# Side-chain replacements in a minibinder against an SMI1/KNR4 family protein

The binder covered a largely acidic surface on its target, an SMI1/KNR4 family protein from Pseudomonadota. This surface took in a helix bearing glutamate, arginine and tyrosine, two loops of small residues bordered by aspartates, and the acidic C-terminal end. Every structure and binding effect described here came from computation, and none was measured.

Target sequence: MSMIYTYANAPASAADIQAMCEQLGLPATCWLGGFWAAHNGAMLNDLVVIYATDDIAERNQTYDVGTSFPDHVSVGDDSGGRLILMPKSGAPRFHLLDAGDPFIEDADVFDSLEALVAYVVSED

Starting sequence of the 68-residue minibinder: RRLTRKERRELAARAFEEIRRSPDPSEVEELVAKYFDSETLRRAAIRDYRRFPDDTAEELFARHYGRR

The predicted pose of the binder on its target:
Amino acid sequence: MSMIYTYANAPASAADIQAMCEQLGLPATCWLGGFWAAHNGAMLNDLVVIYATDDIAERNQTYDVGTSFPDHVSVGDDSGGRLILMPKSGAPRFHLLDAGDPFIEDADVFDSLEALVAYVVSED
Amino acid sequence: RRLTRKERRELAARAFEEIRRSPDPSEVEELVAKYFDSETLRRAAIRDYRRFPDDTAEELFARHYGRR
């Protein structure tokens, strides 16, 4: 089943993408940079949120991601207490992990946003 | 007994509503502990409450669960 955008913001500027990737320690050519070039934040299937360039730093700060997972960034959440973590290396792996679990190896891992969204939707 | 995502959202919405209705902000930790089932989510809820004092309960819920 295809991903359905509950909402999708306008594209981020290349300057905003570059600045935020630099701040987060991500290569600008990573998956998230590409996502922001199409949609500066979005919600999929009423459940999965990908953060905008002006929200992501504050959300990562609020969830203590830098402390718990210094080699990952939370790019979004499932609207139900799980974070979506991606490696700072830019590898296109999506780790779905309970926000209270400090062990990245407990995550469900997906090779695409579509697979993660399908999984989250199927659980209910 | 693990709560479903829908149940966690319902509890979070009630949590922020009760927090904003309370005349005593010192009760926030007790209210948060009542409704959120992980330490990280509880800390996040308290942090959002303190950072955004003018947000309504609905706005805090949307911020916490990313509905913007």

At the start, binder helix 1 lay against the target loop around Ser79 and Gly80, with arginines reaching target Asp98 and Asp124. Helix 3 faced target Glu58 to Asp64 and Ala99, while helix 4 met target Arg59, Ser79 and Gly80. Each mutant was made from the template, meaning the best design up to that point, and all replacements were in the binder.

## p.Tyr65Phe

The helix 4 replacement p.Tyr65Phe left predicted affinity essentially unchanged. Both rings rested on target Ser79 and Gly80, suggesting that the hydroxyl added little. Elsewhere, binder Arg47 stopped packing against target Thr62. The starting design remained the template.

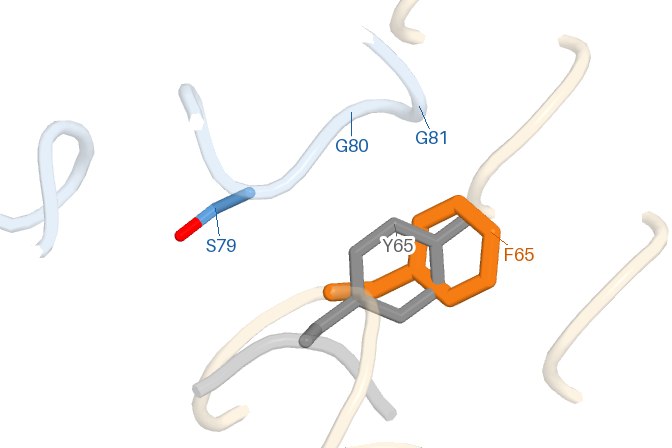
The p.Tyr65Phe site, with the old side chain in gray, the new one in orange and target Ser79, Gly80 and Gly81 in blue. These views use one predicted model apiece and draw its polar contacts as dashes; the discussion ignores those that don't recur across predictions.

## p.Ser38Asn

With p.Ser38Asn, in a binder loop, predicted affinity increased greatly. Serine had only grazed target Gly100, whereas asparagine packed against it. The longer side chain probably closed a gap over this glycine, whose backbone has no side chain to shield it. This mutant became the template.

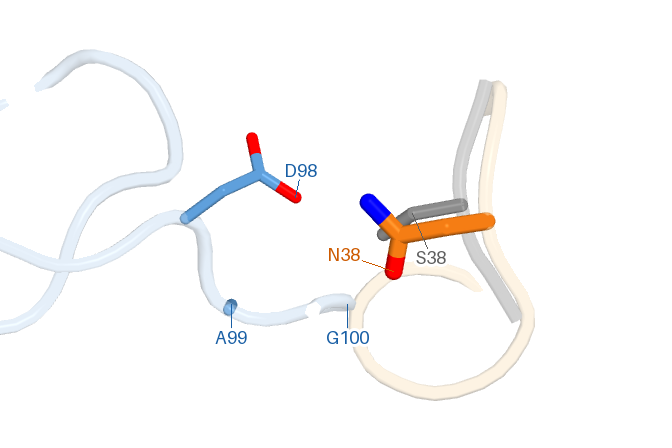
The p.Ser38Asn site beside target Asp98, Ala99 and Gly100.

## p.Arg8Tyr

In helix 1, p.Arg8Tyr was expected to reduce affinity sharply. Arginine had formed a salt bridge with target Asp98 and a hydrogen bond to the backbone of target Gly80. The mutant could not be placed reliably on the target, plausibly because tyrosine offered the aspartate no countercharge. It was dropped.

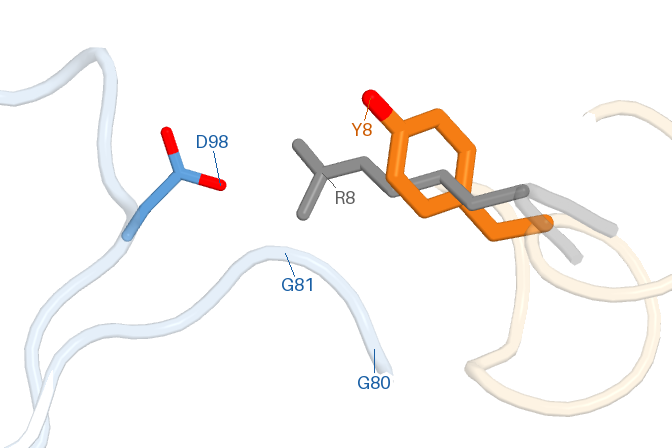
Target Gly80, Gly81 and Asp98 around p.Arg8Tyr.

## p.Ala44Leu and p.Gly66Pro

Combining p.Ala44Leu in helix 3 with p.Gly66Pro in the tail decreased predicted affinity greatly. The alanine had sat against target Tyr63, and the glycine had brushed target Met43 and Ser79. No dependable model of the complex emerged. Leucine may have crowded the tyrosine, or proline may have constrained the backbone, but their effects could not be separated. Neither was kept.

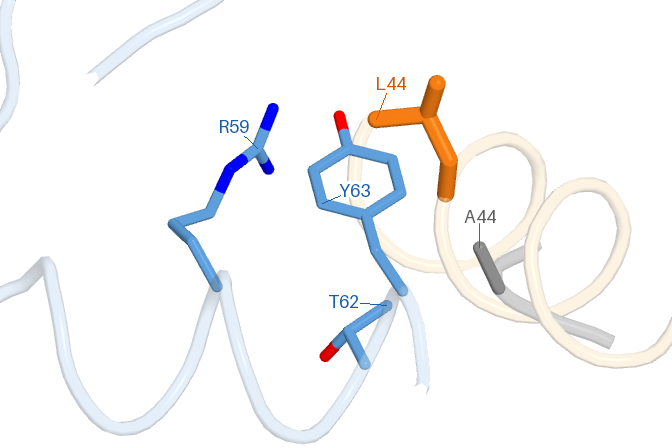
The p.Ala44Leu site with target Arg59, Thr62 and Tyr63.

## p.Thr40Ser and p.Tyr65Phe

Predicted affinity decreased when p.Thr40Ser in helix 3 accompanied p.Tyr65Phe. Serine preserved the packing and backbone hydrogen bond with target Ala99 but, lacking threonine's methyl group, no longer met target Tyr63. Phenylalanine still lay on target Ser79 and Gly80 and had been neutral alone in the earlier template, making serine the likelier cause. The pair was set aside.

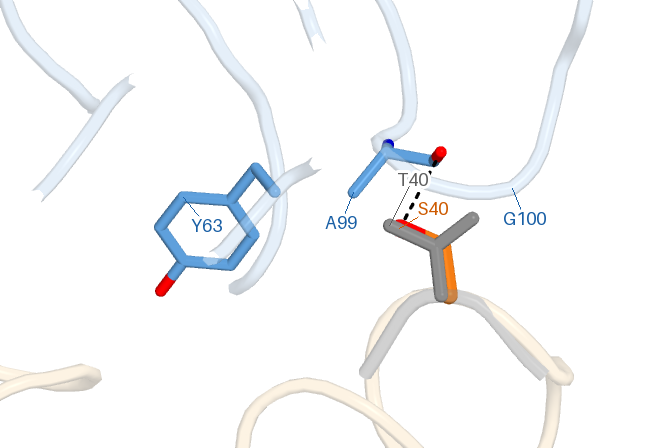
The p.Thr40Ser site near target Tyr63, Ala99 and Gly100.

## p.Arg8Ala and p.Leu41Ile

Together, p.Arg8Ala in helix 1 and p.Leu41Ile in helix 3 were expected to reduce affinity severely. The arginine had bonded to target Gly80 and Asp98, while the leucine had covered target Gly81 and Ala99. The mutant's position on the target was uncertain. Loss of charge, isoleucine's branching near the backbone, or both could have been responsible, and the template stayed as it was.

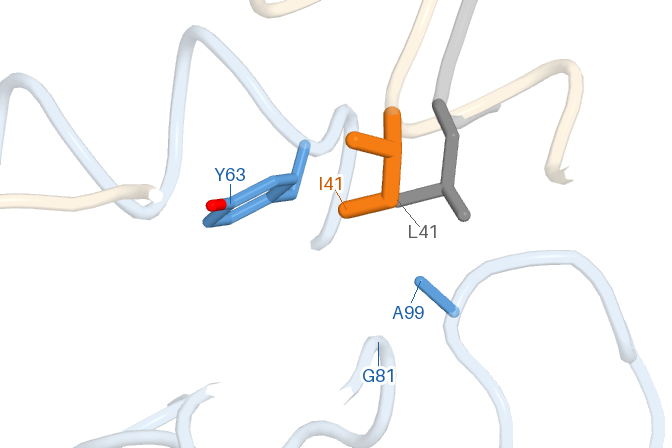
Target Tyr63, Gly81 and Ala99 around p.Leu41Ile.

## p.Phe52Leu

The loop replacement p.Phe52Leu brought a large decrease in predicted affinity. Phenylalanine had only skimmed target Glu58 and Arg59, and leucine made no lasting contact, yet the binder shifted. Its Arg5 left target Gly80 and paired with target Asp46, its Arg8 lost the salt bridge to target Asp98, and its Asn38 came off target Gly100. The ring may therefore have supported the binder's own shape. Phenylalanine was retained.

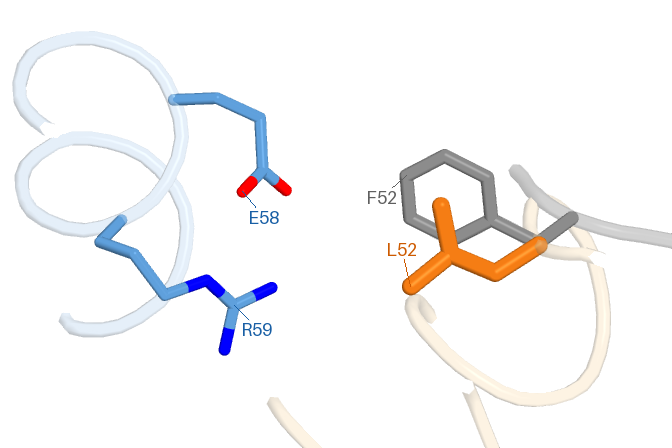
The p.Phe52Leu site beside target Glu58 and Arg59.

## p.Asp48Glu

In helix 3, p.Asp48Glu decreased predicted affinity. Either acid formed a salt bridge with target Arg59 while lying near the like charge of target Glu58. Binder Arg47 lost its packing on target Thr62, but that had also happened in the neutral p.Tyr65Phe mutant, so the contacts did not clearly explain the result. Aspartate stayed.

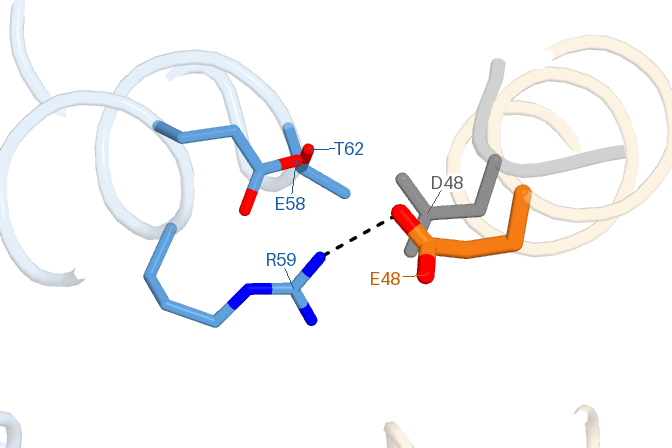
The p.Asp48Glu site with target Glu58, Arg59 and Thr62.

## p.His64Ser

The helix 4 replacement p.His64Ser was expected to enhance affinity. Histidine had hydrogen-bonded to target Tyr63, and serine bonded to both that residue and target Arg59. Helix 1 also gained contacts along target Asp78 to Gly81, although binder Thr40 lost its packing on target Tyr63. The smaller polar side chain may have let the binder settle closer. This mutant, still carrying Asn38, became the template.

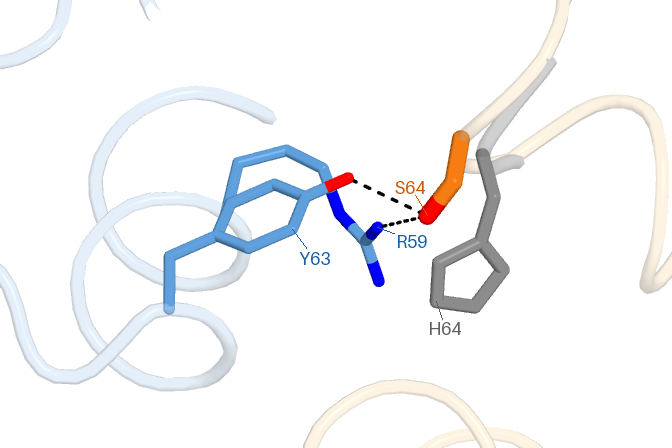
Target Arg59 and Tyr63 beside p.His64Ser.

## p.Arg9Gln and p.Asn38Tyr

Pairing p.Arg9Gln in helix 1 with the loop replacement p.Asn38Tyr decreased predicted affinity steeply. The arginine had packed against target Ser79 and bonded to its backbone. The asparagine had rested on target Gly100 and, in this template, hydrogen-bonded to target Asp98. No trustworthy arrangement was found for the mutant. Tyrosine may have been too bulky for the site, though neither replacement was tested alone. The mutant was discarded.

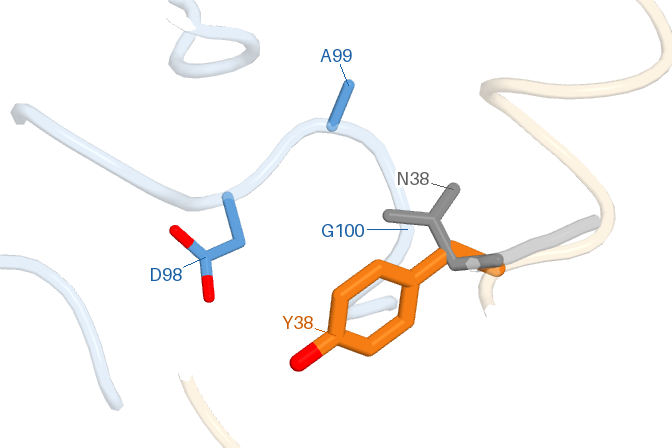
The p.Asn38Tyr site near target Asp98, Ala99 and Gly100.

## p.Arg8Ser

On its own, p.Arg8Ser was expected to reduce affinity greatly. The template's arginine had linked target Asp98 with the backbone of target Gly81, and without it the binding mode was unresolved. Serine, short and uncharged, presumably could not span these partners. Since tyrosine had fared similarly, neither bulk nor a hydroxyl seemed a substitute, and arginine was kept.

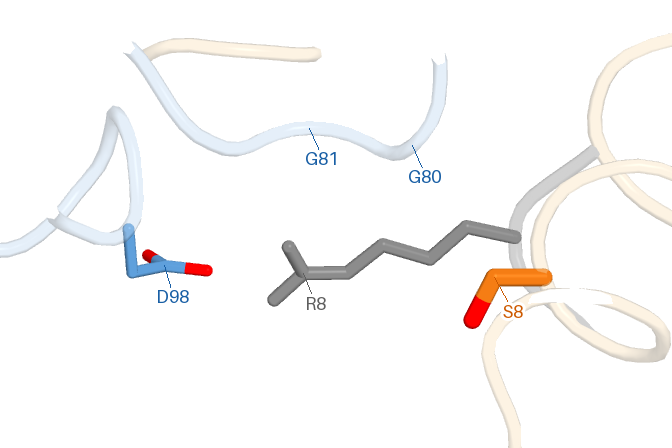
The p.Arg8Ser site with target Gly80, Gly81 and Asp98.

## p.Arg5Tyr

With p.Arg5Tyr in helix 1, predicted affinity decreased sharply. Arginine had stretched across target Leu47 and Asp78 to Gly80, bonding to the backbone of target Val120 and forming salt bridges with target Glu123 and Asp124. Tyrosine merely leaned on target Gly80 and Arg82, and binder Arg8 lost its bond to target Gly81. Releasing the acidic C-terminal end apparently outweighed any relief from repulsion by target Arg82. The replacement was not adopted.

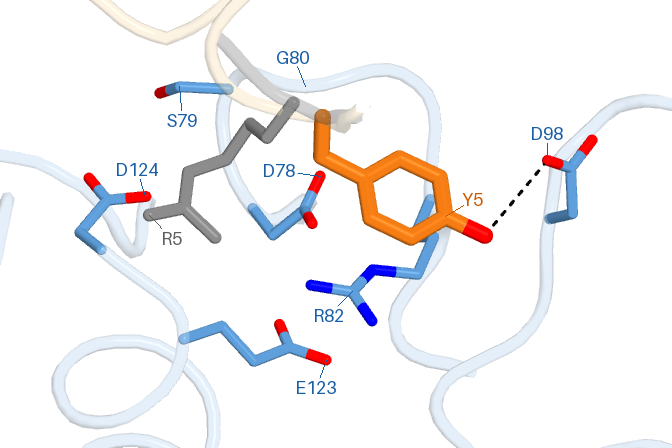
The p.Arg5Tyr site among target Asp78, Gly80, Arg82, Glu123 and Asp124.

## p.Arg9Val and p.Asp48His

The mutant carrying p.Arg9Val and p.Asp48His showed a large decrease in predicted affinity. The original residues had engaged target Ser79 and Arg59, respectively, and the new complex was too uncertain to interpret. Valine suits helices poorly and has no side-chain hydrogen-bond donor, while histidine lacks the negative charge, so either could have contributed. Both were dropped.

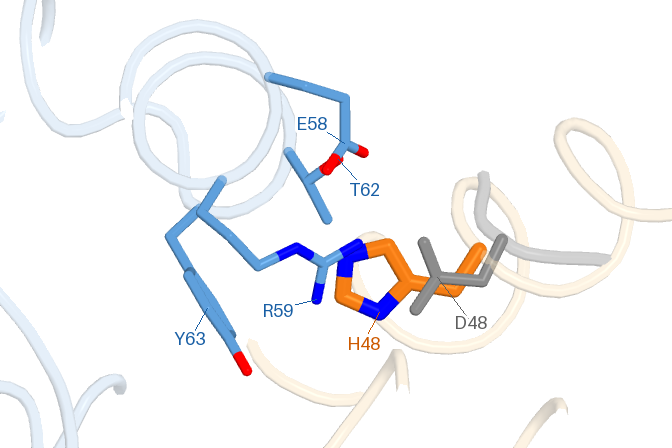
The p.Asp48His site, with the mutant laid onto the earlier design's pose, beside target Glu58, Arg59, Thr62 and Tyr63.

## p.Asp48Ser

Tested alone, p.Asp48Ser decreased predicted affinity greatly. It removed the carboxylate that had paired with target Arg59, and the binder found no well-defined placement. That salt bridge seemed to be worth more than any repulsion from nearby target Glu58, consistent with the milder decline when glutamate preserved the charge. The template was unchanged.

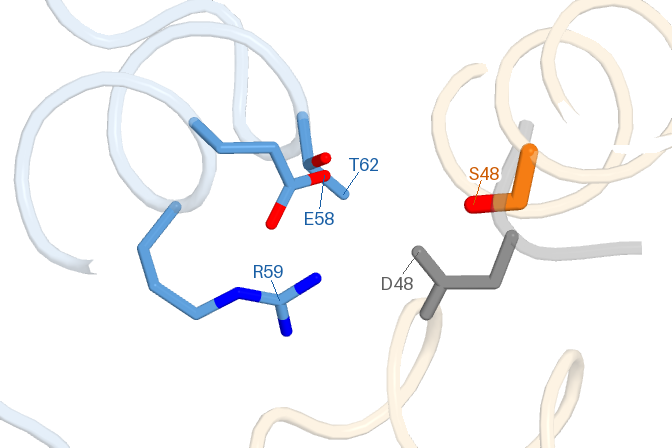
Target Glu58, Arg59 and Thr62 around p.Asp48Ser.

## p.Tyr65Arg

In helix 4, p.Tyr65Arg was expected to reduce affinity severely. Tyrosine had lain over target Ser79 and Gly80, and the mutant yielded no reliable complex. Given that phenylalanine had been tolerated, this patch appeared to prefer a flat ring to a flexible cation, despite the acids nearby. Tyrosine remained.

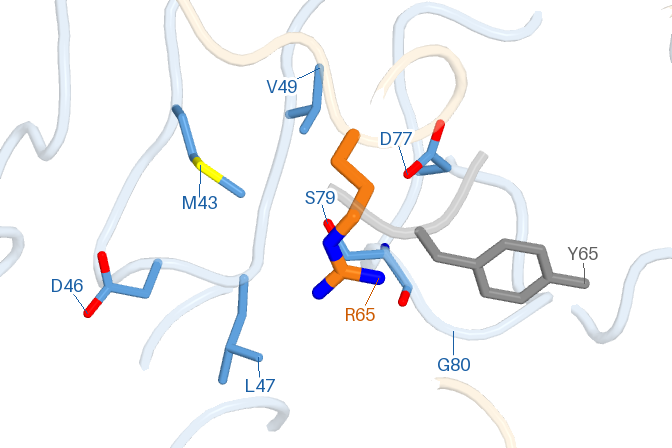
The p.Tyr65Arg site, with the mutant laid onto the earlier design's pose, near target Asp46, Asp77, Ser79 and Gly80.

## p.Arg9Gln and p.Arg50Glu

When p.Arg9Gln in helix 1 was joined by p.Arg50Glu in helix 3, predicted affinity increased. Glutamine kept the backbone hydrogen bond to target Ser79 but lost the packing there, and binder Arg8 lost its bond to target Gly81. Neither residue at binder position 50 touched the target consistently, so the contacts did not account for the gain, and neither replacement could be credited alone. Both entered the template. Glutamine's acceptability here hinted that p.Asn38Tyr had caused the decline in its earlier pairing.

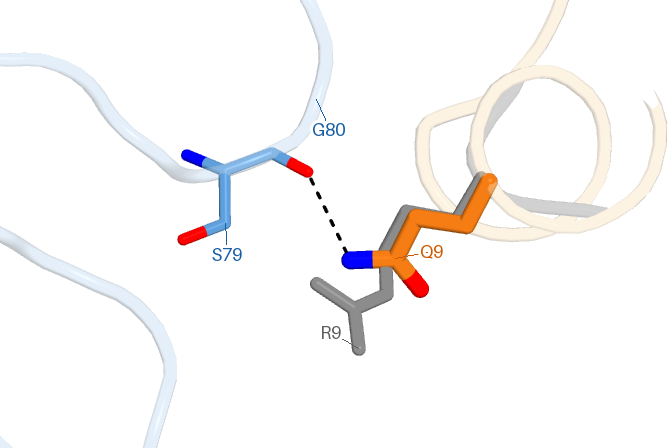
The p.Arg9Gln site beside target Ser79 and Gly80.

## p.Arg47Tyr and p.Tyr65Leu

Introducing p.Arg47Tyr in helix 3 and p.Tyr65Leu in helix 4 decreased predicted affinity steeply. The arginine had formed a salt bridge with target Asp64 and held target Thr62 through packing and a backbone hydrogen bond. Binder Tyr65 had covered target Gly80. The mutant could not be positioned with confidence, and the lost charge and lost ring were both plausible causes. It was not carried forward.

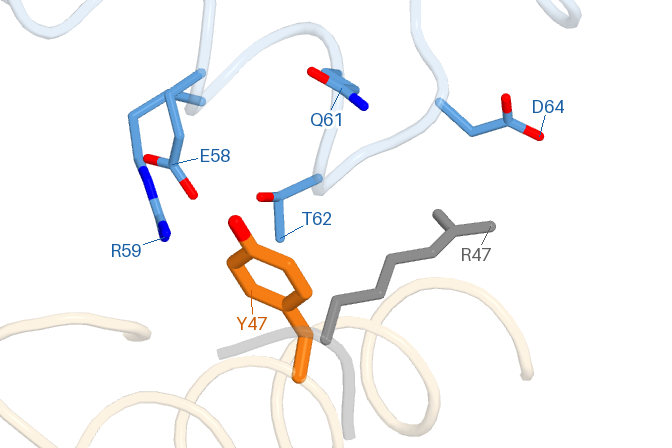
The p.Arg47Tyr site with target Glu58, Arg59, Gln61, Thr62 and Asp64.

## p.Arg67Tyr

The tail replacement p.Arg67Tyr was expected to reduce affinity greatly. Arginine had packed against target Thr6 and Met43, whereas tyrosine reached only the methionine. Farther away, binder Arg2 left its packing on target Asp98 and approached the like charge of target Arg82, and binder Arg5 lost its bond to target Val120. Arginine's flexible reach may have helped, although the local change alone seemed small for such a decline. The template kept arginine.

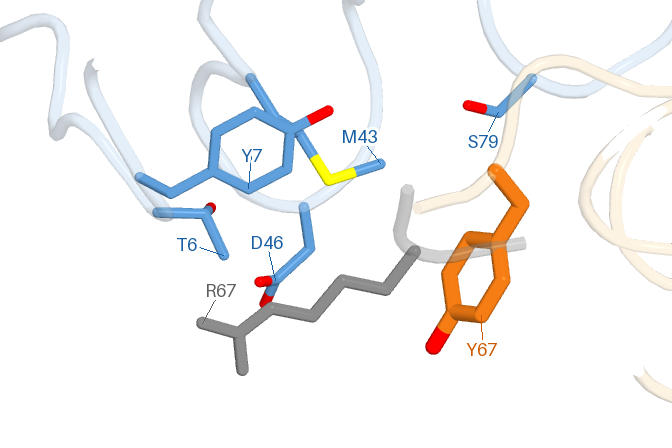
Target Thr6, Tyr7, Met43, Asp46 and Ser79 around p.Arg67Tyr.

## p.Arg8Leu and p.Arg68Leu

With p.Arg8Leu in helix 1 and p.Arg68Leu at the C-terminus, predicted affinity decreased sharply. Binder Leu8 packed against target Gly80 but could neither bond to its backbone nor pair with target Asp98. Binder Arg68 had rested on target Val49, formed a salt bridge with target Asp77 and hydrogen-bonded to target Ser79, and leucine kept none of this. The other position 8 mutants implicated p.Arg8Leu, while the share due to p.Arg68Leu remained unknown. Neither was kept.

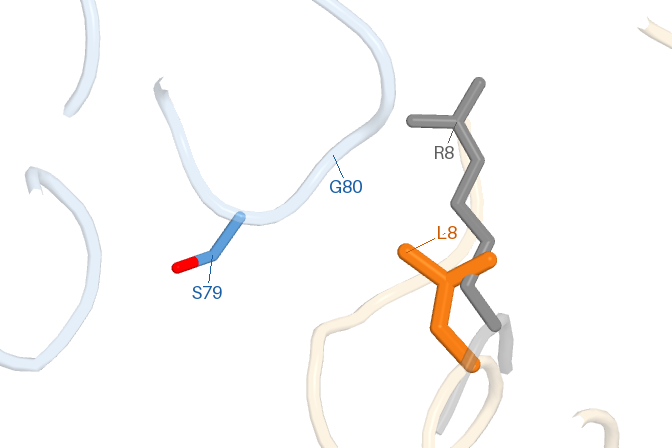
The p.Arg8Leu site, with the old binder laid onto the new pose, beside target Ser79 and Gly80.

## The design with p.Arg9Gln, p.Ser38Asn, p.Arg50Glu and p.His64Ser

The best design overall carried these four replacements. Its predicted affinity was far higher than that of the starting design, and its interface was modelled with confidence.

Final sequence: RRLTRKERQELAARAFEEIRRSPDPSEVEELVAKYFDNETLRRAAIRDYERFPDDTAEELFARSYGRR

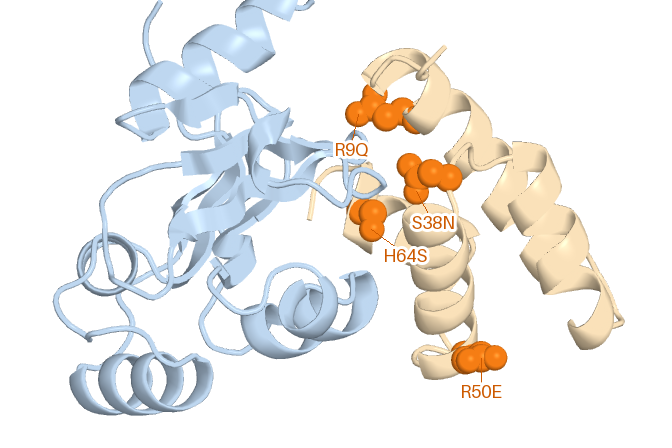
The whole final complex, with the target in pale blue, the binder in pale orange and side chains that differ from the start as orange spheres.

## What this target wanted from a binder

The predictions favored long, positively charged side chains facing the target's acids, most clearly binder Arg5 at target Glu123 and Asp124 and binder Arg8 at target Asp98. Binder Arg2, Arg43, Arg47, Arg51 and Arg68 also formed salt bridges, but their individual worth was not isolated. Opposite target Arg59, binder position 48 called for a negative charge, with aspartate preferred to glutamate.

Between these charge pairs, the predictions favored compact polar residues: binder Asn38 against target Asp98 and Gly100, and binder Ser64 against target Arg59 and Tyr63. An aromatic ring suited binder position 65, over target Gly80. The case for keeping binder Thr40, Leu41 and Ala44, like that for adding Gln9 and Glu50, rested only on paired replacements.

The predictions argued against neutralizing the charged anchors, exchanging interface arginines for tyrosine, or putting arginine at binder position 65. They also favored leaving binder Phe52 and Arg67 in place, since both mattered more than their modest target contacts suggested.